# A nanobody against a Pseudoalteromonas MaoC-like protein

The target was a MaoC-like domain-containing protein from Pseudoalteromonas. Its site lay almost entirely on β-strands, where hydrophobic and charged side chains sat side by side.

Target sequence: MILENIVFEEIEIGLNVSVARTVKTSDVIGFAALTGDYNPVHLNEEYAKNTRFHGVVAHGMWTASHISALIGTQLPGPGSIYLSQELKFVAPVMIGDVITTKVTVIDKDFEHGFVTLDCQCTNQNKEEVVFGIATILAPKEKQFIEVIEPTVKVYDKIS

Starting nanobody (VHH): QVQLVESGGGLVQAGGSLRLSCAASGAISDFHLMTWFRQAPGKEREFVAAVRPRIDRKTYLPSVKGRFTISRDNAKNTVYLQMSSLKPEDTAVYYCGGLRYTSDSGSTLTRYWGQGTQVTVSS

Predicted starting complex, target first:
């Protein structure tokens, strides 16, 4: 597939992109394996049943990581430099939830070439589960880059 | 517990004006960001305007720039959206949002939303 970036001069206030994903068990296991976050609340159903969540929950950072995916691939896309991110985790995310992540341009700094993004993750009930603010150095040069989506197989070895 | 309450919506003819108010139950000067979003029937919520109160920096959706003005009255803890030269495509529920650091349980970023106020512009 071809990624097209959006350079600073093309970025208008109000521009937005979003993505929706259903949370899968393999996402949670894969994130744990990749990051080393083996907190049993994410991986062990028996343990998680006895928490305030009454079941396994996805890592808050897995949910929030989709903000980075939108920024890096779509708005502004390739050539973006991720400068800062404020985040708040406001509700648990469960396997089977449908999470919509949306970023919206709310400010531009013409002196430094910065773009400020309002960031939001909502569930299937339109409830915010994550919100935040990102500051991005926008790309200066237009790019069209072919990418190949990587494939990963996840095996559950809990036994 | 900060609350945001919008008012000032209503029915207006194209070319007309309305002033929306967003009353906060706490000081608006403590907010990092105050925003207006809108949602038309069958569409997703759309950014309209923002102000960063501490530095008085204002931003606007291009289609409303020059017609809408965001402002604030710190004494009344209120943010306004003055809308003029209204068009039928401005018809939506308008939501006030606020982003604030709270100290009730440490420095915690908190987002507040109002319940919305309906604006209807007839042609």
């Amino acid at each position: 597939m071809i990624l097209e970036n959006i350079v600073f001069e093309e970025i208008e206030i109000g521009l937005n992109v979003s993505v929706a994903r259903t949370v899968k068990t393999s996402d949670v296991i894969g994130f744990a394996a990749l990051t080393g976050d083996y907190n049993p609340v994410h991986l062990n159903e028996e343990y998680a049943k006895n928490t305030r969540f009454h079941g396994v929950v996805a890592h808050g950072m897995w949910t929030a990581s989709h903000i980075s995916a939108l920024i890096g691939t779509q708005l502004p896309g390739p050539g973006s430099i991720y400068l800062s991110q404020e985040l708040k985790f406001v509700a648990p995310v469960m396997i089977g939830d449908v999470i919509t992540t949306k970023v919206t341009v709310i400010d531009k700094d013409f002196e430094h070439g910065f773009v400020t993004l309002d960031c939001q993750c909502t569930n299937q009930n339109k409830e915010e589960v994550v919100f935040g603010i990102a500051t991005i150095l926008a790309p200066k040069e237009k790019q069209f880059i072919e990418v190949i989506e990587p494939t990963v197989k996840v095996y559950d070895k809990i036994s | 517990q900060v609350q945001l309450v919008e008012s000032g919506g209503g029915l207006v003819q194209a070319g007309g004006s309305l002033r929306l108010s967003c009353a906060a139950s706490g000081a608006i000067s403590d907010f990092h960001l105050m925003t207006w979003f809108r949602q038309a029937p069958g569409k997703e919520r759309e950014f309209v305007a923002a102000v960063r109160p501490r530095i008085d920096r204002k931003t606007y959706l291009p289609s409303v720039k020059g017609r809408f003005t965001i402002s604030r009255d710190n004494a009344k803890n209120t943010v306004y959206l003055q809308m003029s030269s209204l068009k039928p495509e401005d018809t939506a529920v308008y939501y006030c949002g606020g982003l604030r650091y709270t100290s009730d349980s440490g420095s915690t970023l908190t987002r507040y939303w109002g319940q919305g106020t309906q604006v209807t512009v007839s042609s």

All structures and outcomes were computed rather than measured, with each effect judged from a predicted interface. Residues are numbered sequentially along each chain, not by an antibody scheme. Each step edited the template, meaning the best binder up to that point.

## CDR3 and CDR1 on the strand face

Step 1 made R111→N in CDR3. The arginine had formed salt bridges with target D118 and E128 and rested against target F131. Computed against the template, the edit was strongly negative for binding. The variant could not be placed on the target with confidence. Asparagine, short and neutral, probably could not replace a long cation reaching two carboxylates.

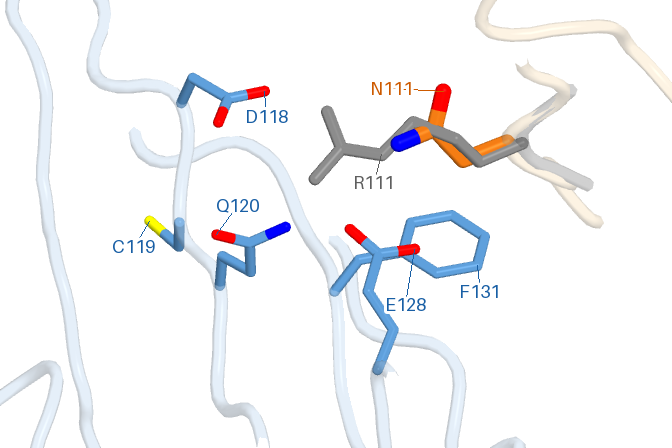
R111→N laid onto the template's pose near target D118, E128 and F131, with the old side chain gray, the new one orange and target residues blue. These views use one predicted model apiece and draw its polar contacts as dashes; the discussion ignores those that don't recur across predictions.

Step 2 tried R111→G, removing the side chain that met target D118, E128 and F131. With glycine in place, the binder was predicted to fall far below the template. Again no reliable pose emerged, suggesting that the arginine's charge and reach helped anchor the nanobody. R111 stayed.

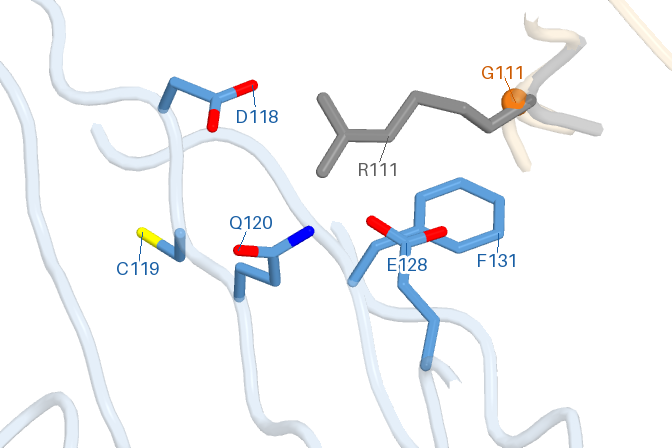
R111→G laid onto the template's pose near target D118, E128 and F131.

Step 3 combined H32→Y in CDR1 with L99→F in CDR3. The histidine had made no lasting target contact, while the leucine had lain against target F131 and I133. Predicted binding surpassed that of the template, and both edits were carried forward. Binder Y32 reached target I133, and F99 added target D118 and G132 to the leucine's contacts, although binder L109 left F131. The two rings plausibly covered the strand surface more fully, but neither could be credited alone.

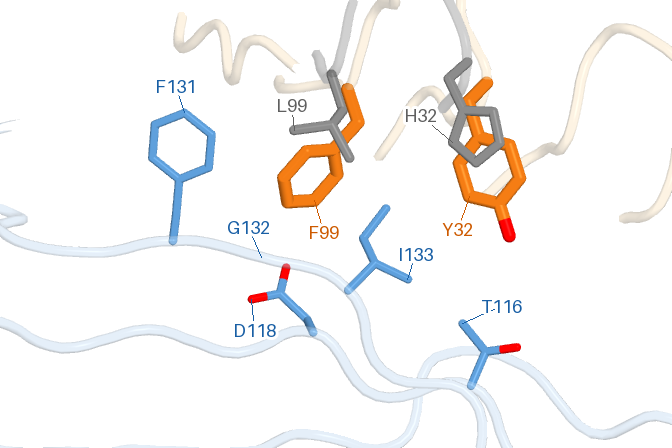
H32→Y and L99→F with target D118, F131, G132 and I133.

Step 4 made Y101→K in CDR3, where the tyrosine had leaned on target E86. Predicted affinity improved, and the lysine joined the template. It formed a salt bridge with E86, so a complementary charge apparently suited this carboxylate better than an aromatic ring did.

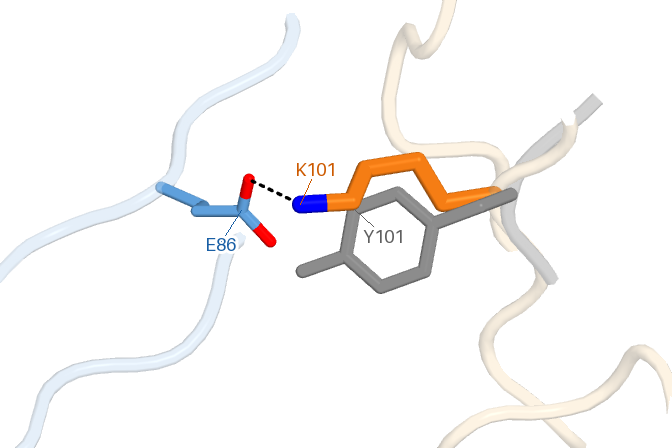
Y101→K beside target E86.

Step 5 exchanged that lysine, the partner of target E86, through K101→R. The computed outcome was about flat for binding, and K101 stayed. Arginine also formed the salt bridge, which suggested that positive charge mattered more than the shape of the group carrying it.

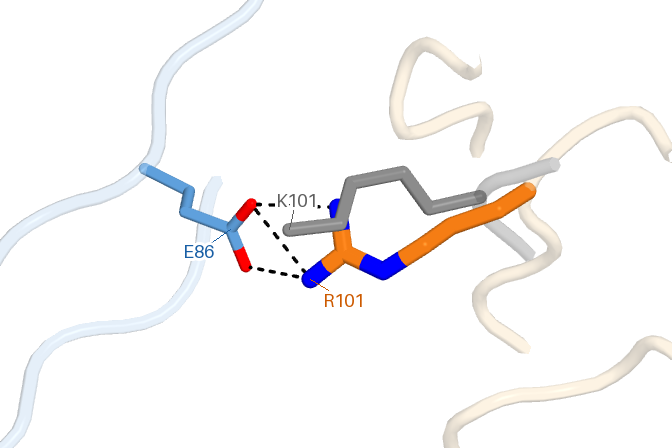
K101→R beside target E86.

## CDR2 along target I106 and D107

Step 6 made T59→S in CDR2. The threonine had touched target I13 and D107 and hydrogen-bonded to the backbone of target I106. With serine in place, the modelled binder underperformed the template, so T59 was retained. Serine kept the I13 contact and the backbone bond but traded packing against D107 for a hydrogen bond. Binder R57 also lost its bond to the backbone of target K108. Threonine's methyl group may have helped seat this stretch of CDR2.

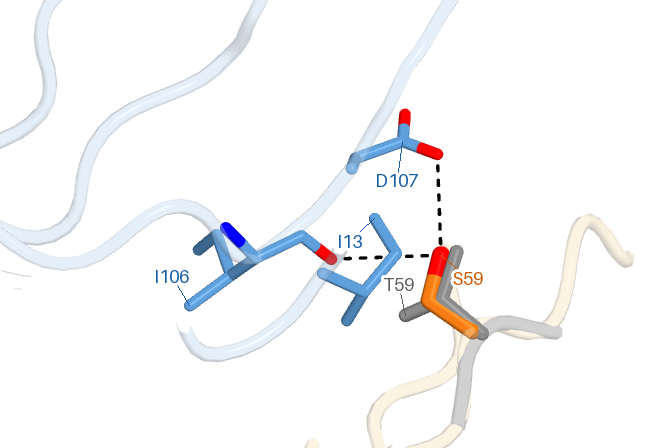
T59→S with target I13, I106 and D107.

Step 7 paired T59→K with F99→W in CDR3. The threonine had contacted target I13, I106 and D107, and the phenylalanine had covered target D118, F131, G132 and I133. Predicted binding trailed the template's by a wide margin, and neither edit was kept. Lysine retained only the I13 contact, while tryptophan hydrogen-bonded to D118 and still covered the other three residues. Binder Y32 gained a hydrogen bond to target T116 as binder R52 lost one, and binder R57 lost its packing against target D107 and its bond to the K108 backbone. A disturbed CDR2 was a plausible cause, though either edit could have been responsible.

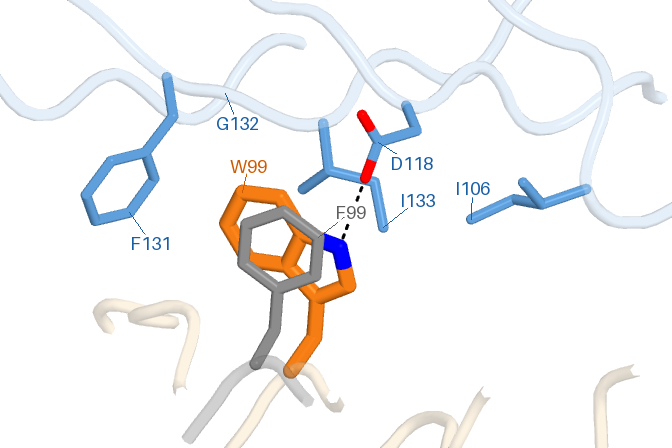
F99→W with target I106, D118, F131, G132 and I133.

Step 8 made R57→N in CDR2. The arginine had lain against target D107, formed a salt bridge with it and hydrogen-bonded to the backbone of target K108. Predicted affinity was sharply reduced, and R57 stayed. Asparagine managed only a hydrogen bond to D107, probably a poor substitute for a long, charged side chain.

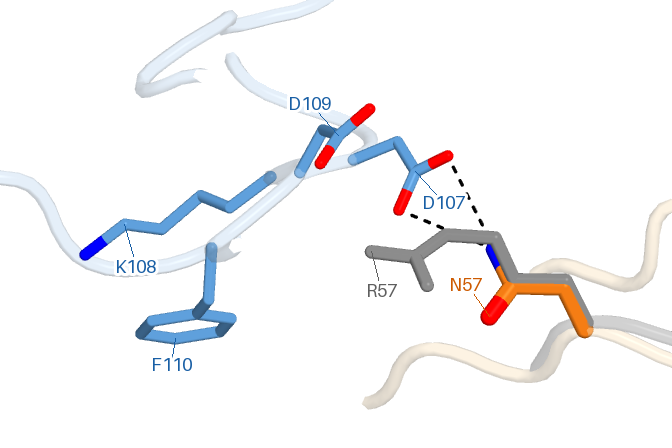
R57→N near target D107, K108 and D109.

## CDR3 near target E86 and K88, CDR1 near target I106

Step 9 made K101→Q, replacing the CDR3 lysine that paired with target E86. Computed against the template, this was strongly negative for binding and was dropped. Glutamine only grazed E86. Since lysine and arginine performed alike, and both neutral residues fared worse than lysine, charge was the likely requirement here.

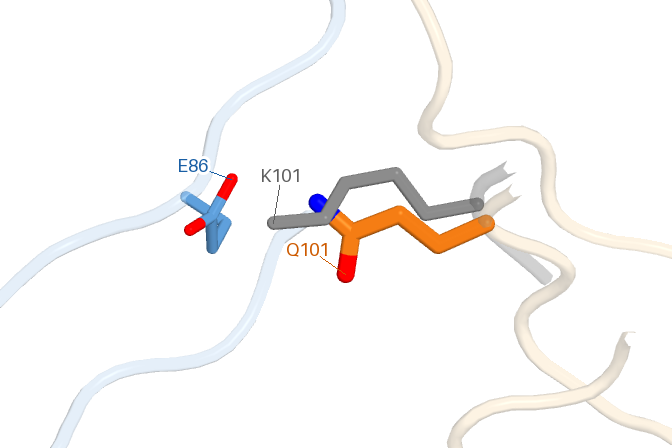
K101→Q beside target E86.

Step 10 made T110→V in CDR3, where the threonine had just brushed target K88 and F131. With valine in place, the binder was predicted to underperform the template, and T110 stayed. Valine made the same marginal contacts, so these did not explain the result. The hydroxyl may have mattered, since T110 hydrogen-bonded to K88 in later models.

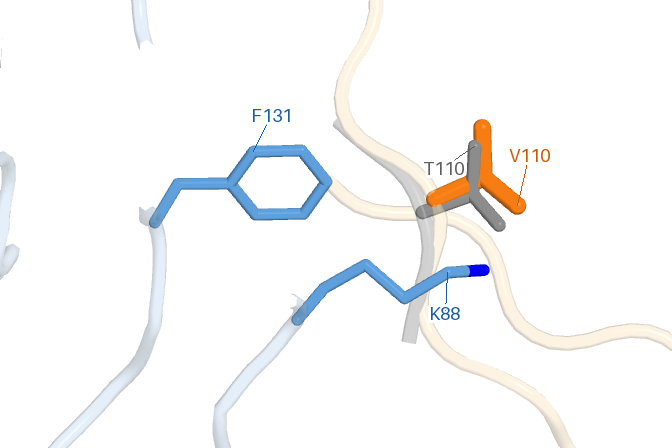
T110→V near target K88 and F131.

Step 11 made L33→I in CDR1, where the leucine had rested on target I106. Predicted binding far surpassed that of the template, and the edit was carried forward. Isoleucine touched the same residue. Elsewhere, binder R57 gained contact with target D109 but lost its bond to the K108 backbone, and binder R52 lost its bond to target T116. These shifts did not readily explain so large a gain, though the β-branched side chain may have fitted I106 better or steadied CDR1.

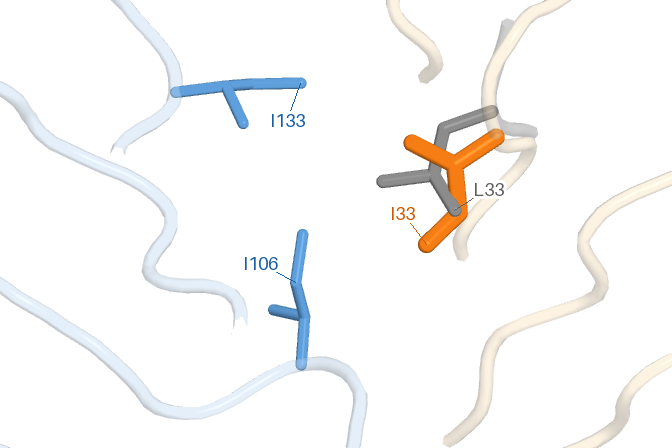
L33→I with target I106 and I133.

## The CDR arginines opposite the target's acidic residues

Step 12 made R57→Y in CDR2. In this template the arginine had contacted target D107 and D109, forming a salt bridge with the former. Modelled affinity fell steeply, and the edit was discarded. Tyrosine lay against D107 and hydrogen-bonded to the target K108 backbone. Binder L109 regained target F131, while binder T110 lost its hydrogen bond to target K88. As with asparagine, neutral contacts seemed unable to replace the charge pair.

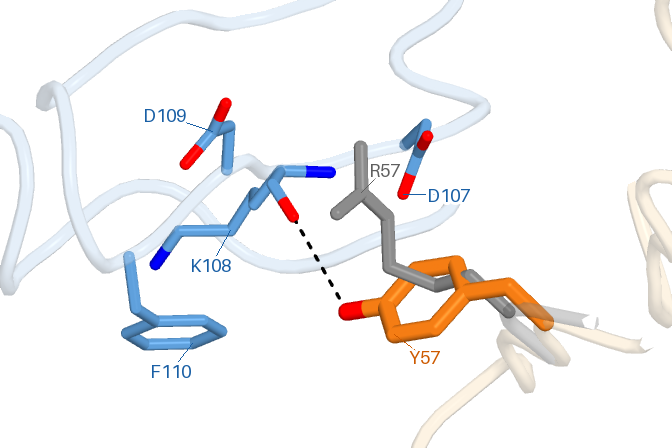
R57→Y near target D107, K108 and D109.

Step 13 combined L109→Q and R111→N in CDR3. The leucine had sat against target E86, G132 and I133, and the arginine had engaged target D118, E128 and F131. The computed outcome was strongly negative for binding, leaving the template unchanged. No dependable pose was found. R111→N alone had done the same to the starting design, so the glutamine's effect remained unknown.

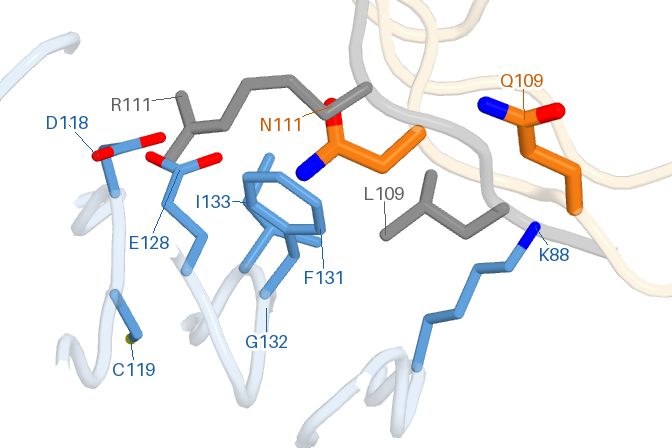
L109→Q and R111→N laid onto the template's pose near target D118, E128, F131, G132 and I133.

Step 14 made R52→I in CDR2, replacing another arginine that formed a salt bridge with target D107. With isoleucine in place, the binder roughly matched the template in predicted binding, and R52 was retained. Isoleucine packed against D107, while binder R57 lost its own packing there but kept its salt bridge. That remaining bridge may have been enough for this aspartate.

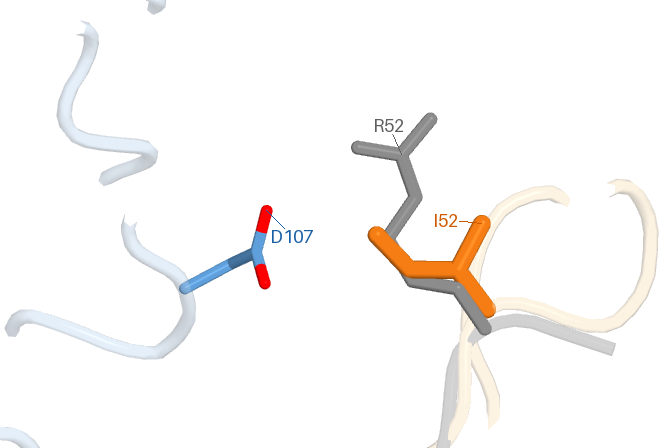
R52→I beside target D107.

Step 15 made R57→S, shortening the side chain that paired with target D107 and touched D109. Predicted binding trailed that of the template, so R57 stayed. Serine made no persistent target contact, and binder R52 recovered its hydrogen bond to target T116. Lost charge again seemed the likely cause. The recovered bond may have made the drop milder than with asparagine or tyrosine.

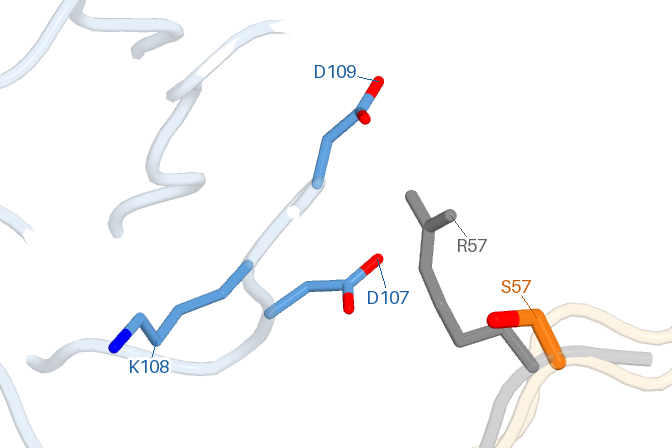
R57→S near target D107, K108 and D109.

## The whole interface

The best design carried H32→Y, L33→I, L99→F and Y101→K. It was predicted to bind far better than the starting nanobody, and its interface was modelled with confidence.

Final sequence: QVQLVESGGGLVQAGGSLRLSCAASGAISDFYIMTWFRQAPGKEREFVAAVRPRIDRKTYLPSVKGRFTISRDNAKNTVYLQMSSLKPEDTAVYYCGGFRKTSDSGSTLTRYWGQGTQVTVSS

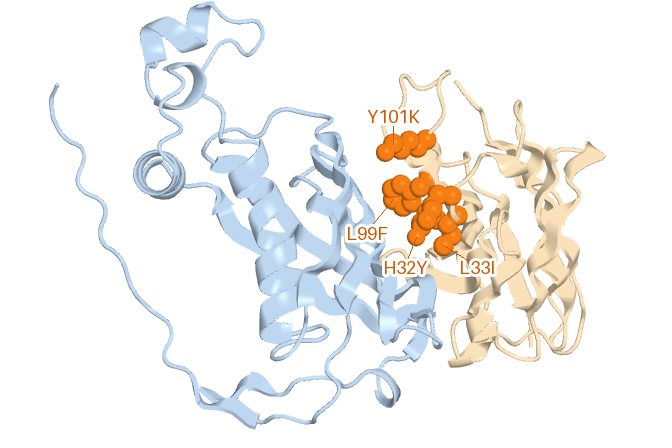
The final complex, with the target pale blue, the binder pale orange and the side chains that differ from the start as orange spheres.

The predictions favored long, positive side chains facing the target's acids: binder R111 at D118 and E128, R57 at D107, and lysine or arginine at position 101 opposite E86. Binder R52 was less demanding and tolerated isoleucine.

Between these charges, the models favored close hydrophobic packing, with binder I33 on target I106 and the aromatic pair Y32 and F99, tested together, over the target's F131 to I133 stretch. Threonine was preferred to serine at binder position 59 and to valine at 110. Framework residues R45, F47 and P62 also met the target but were never varied.

The predictions argued most consistently against neutral replacements for the cations at binder positions 57, 101 and 111, and also disfavored introducing the larger K59 and W99 together.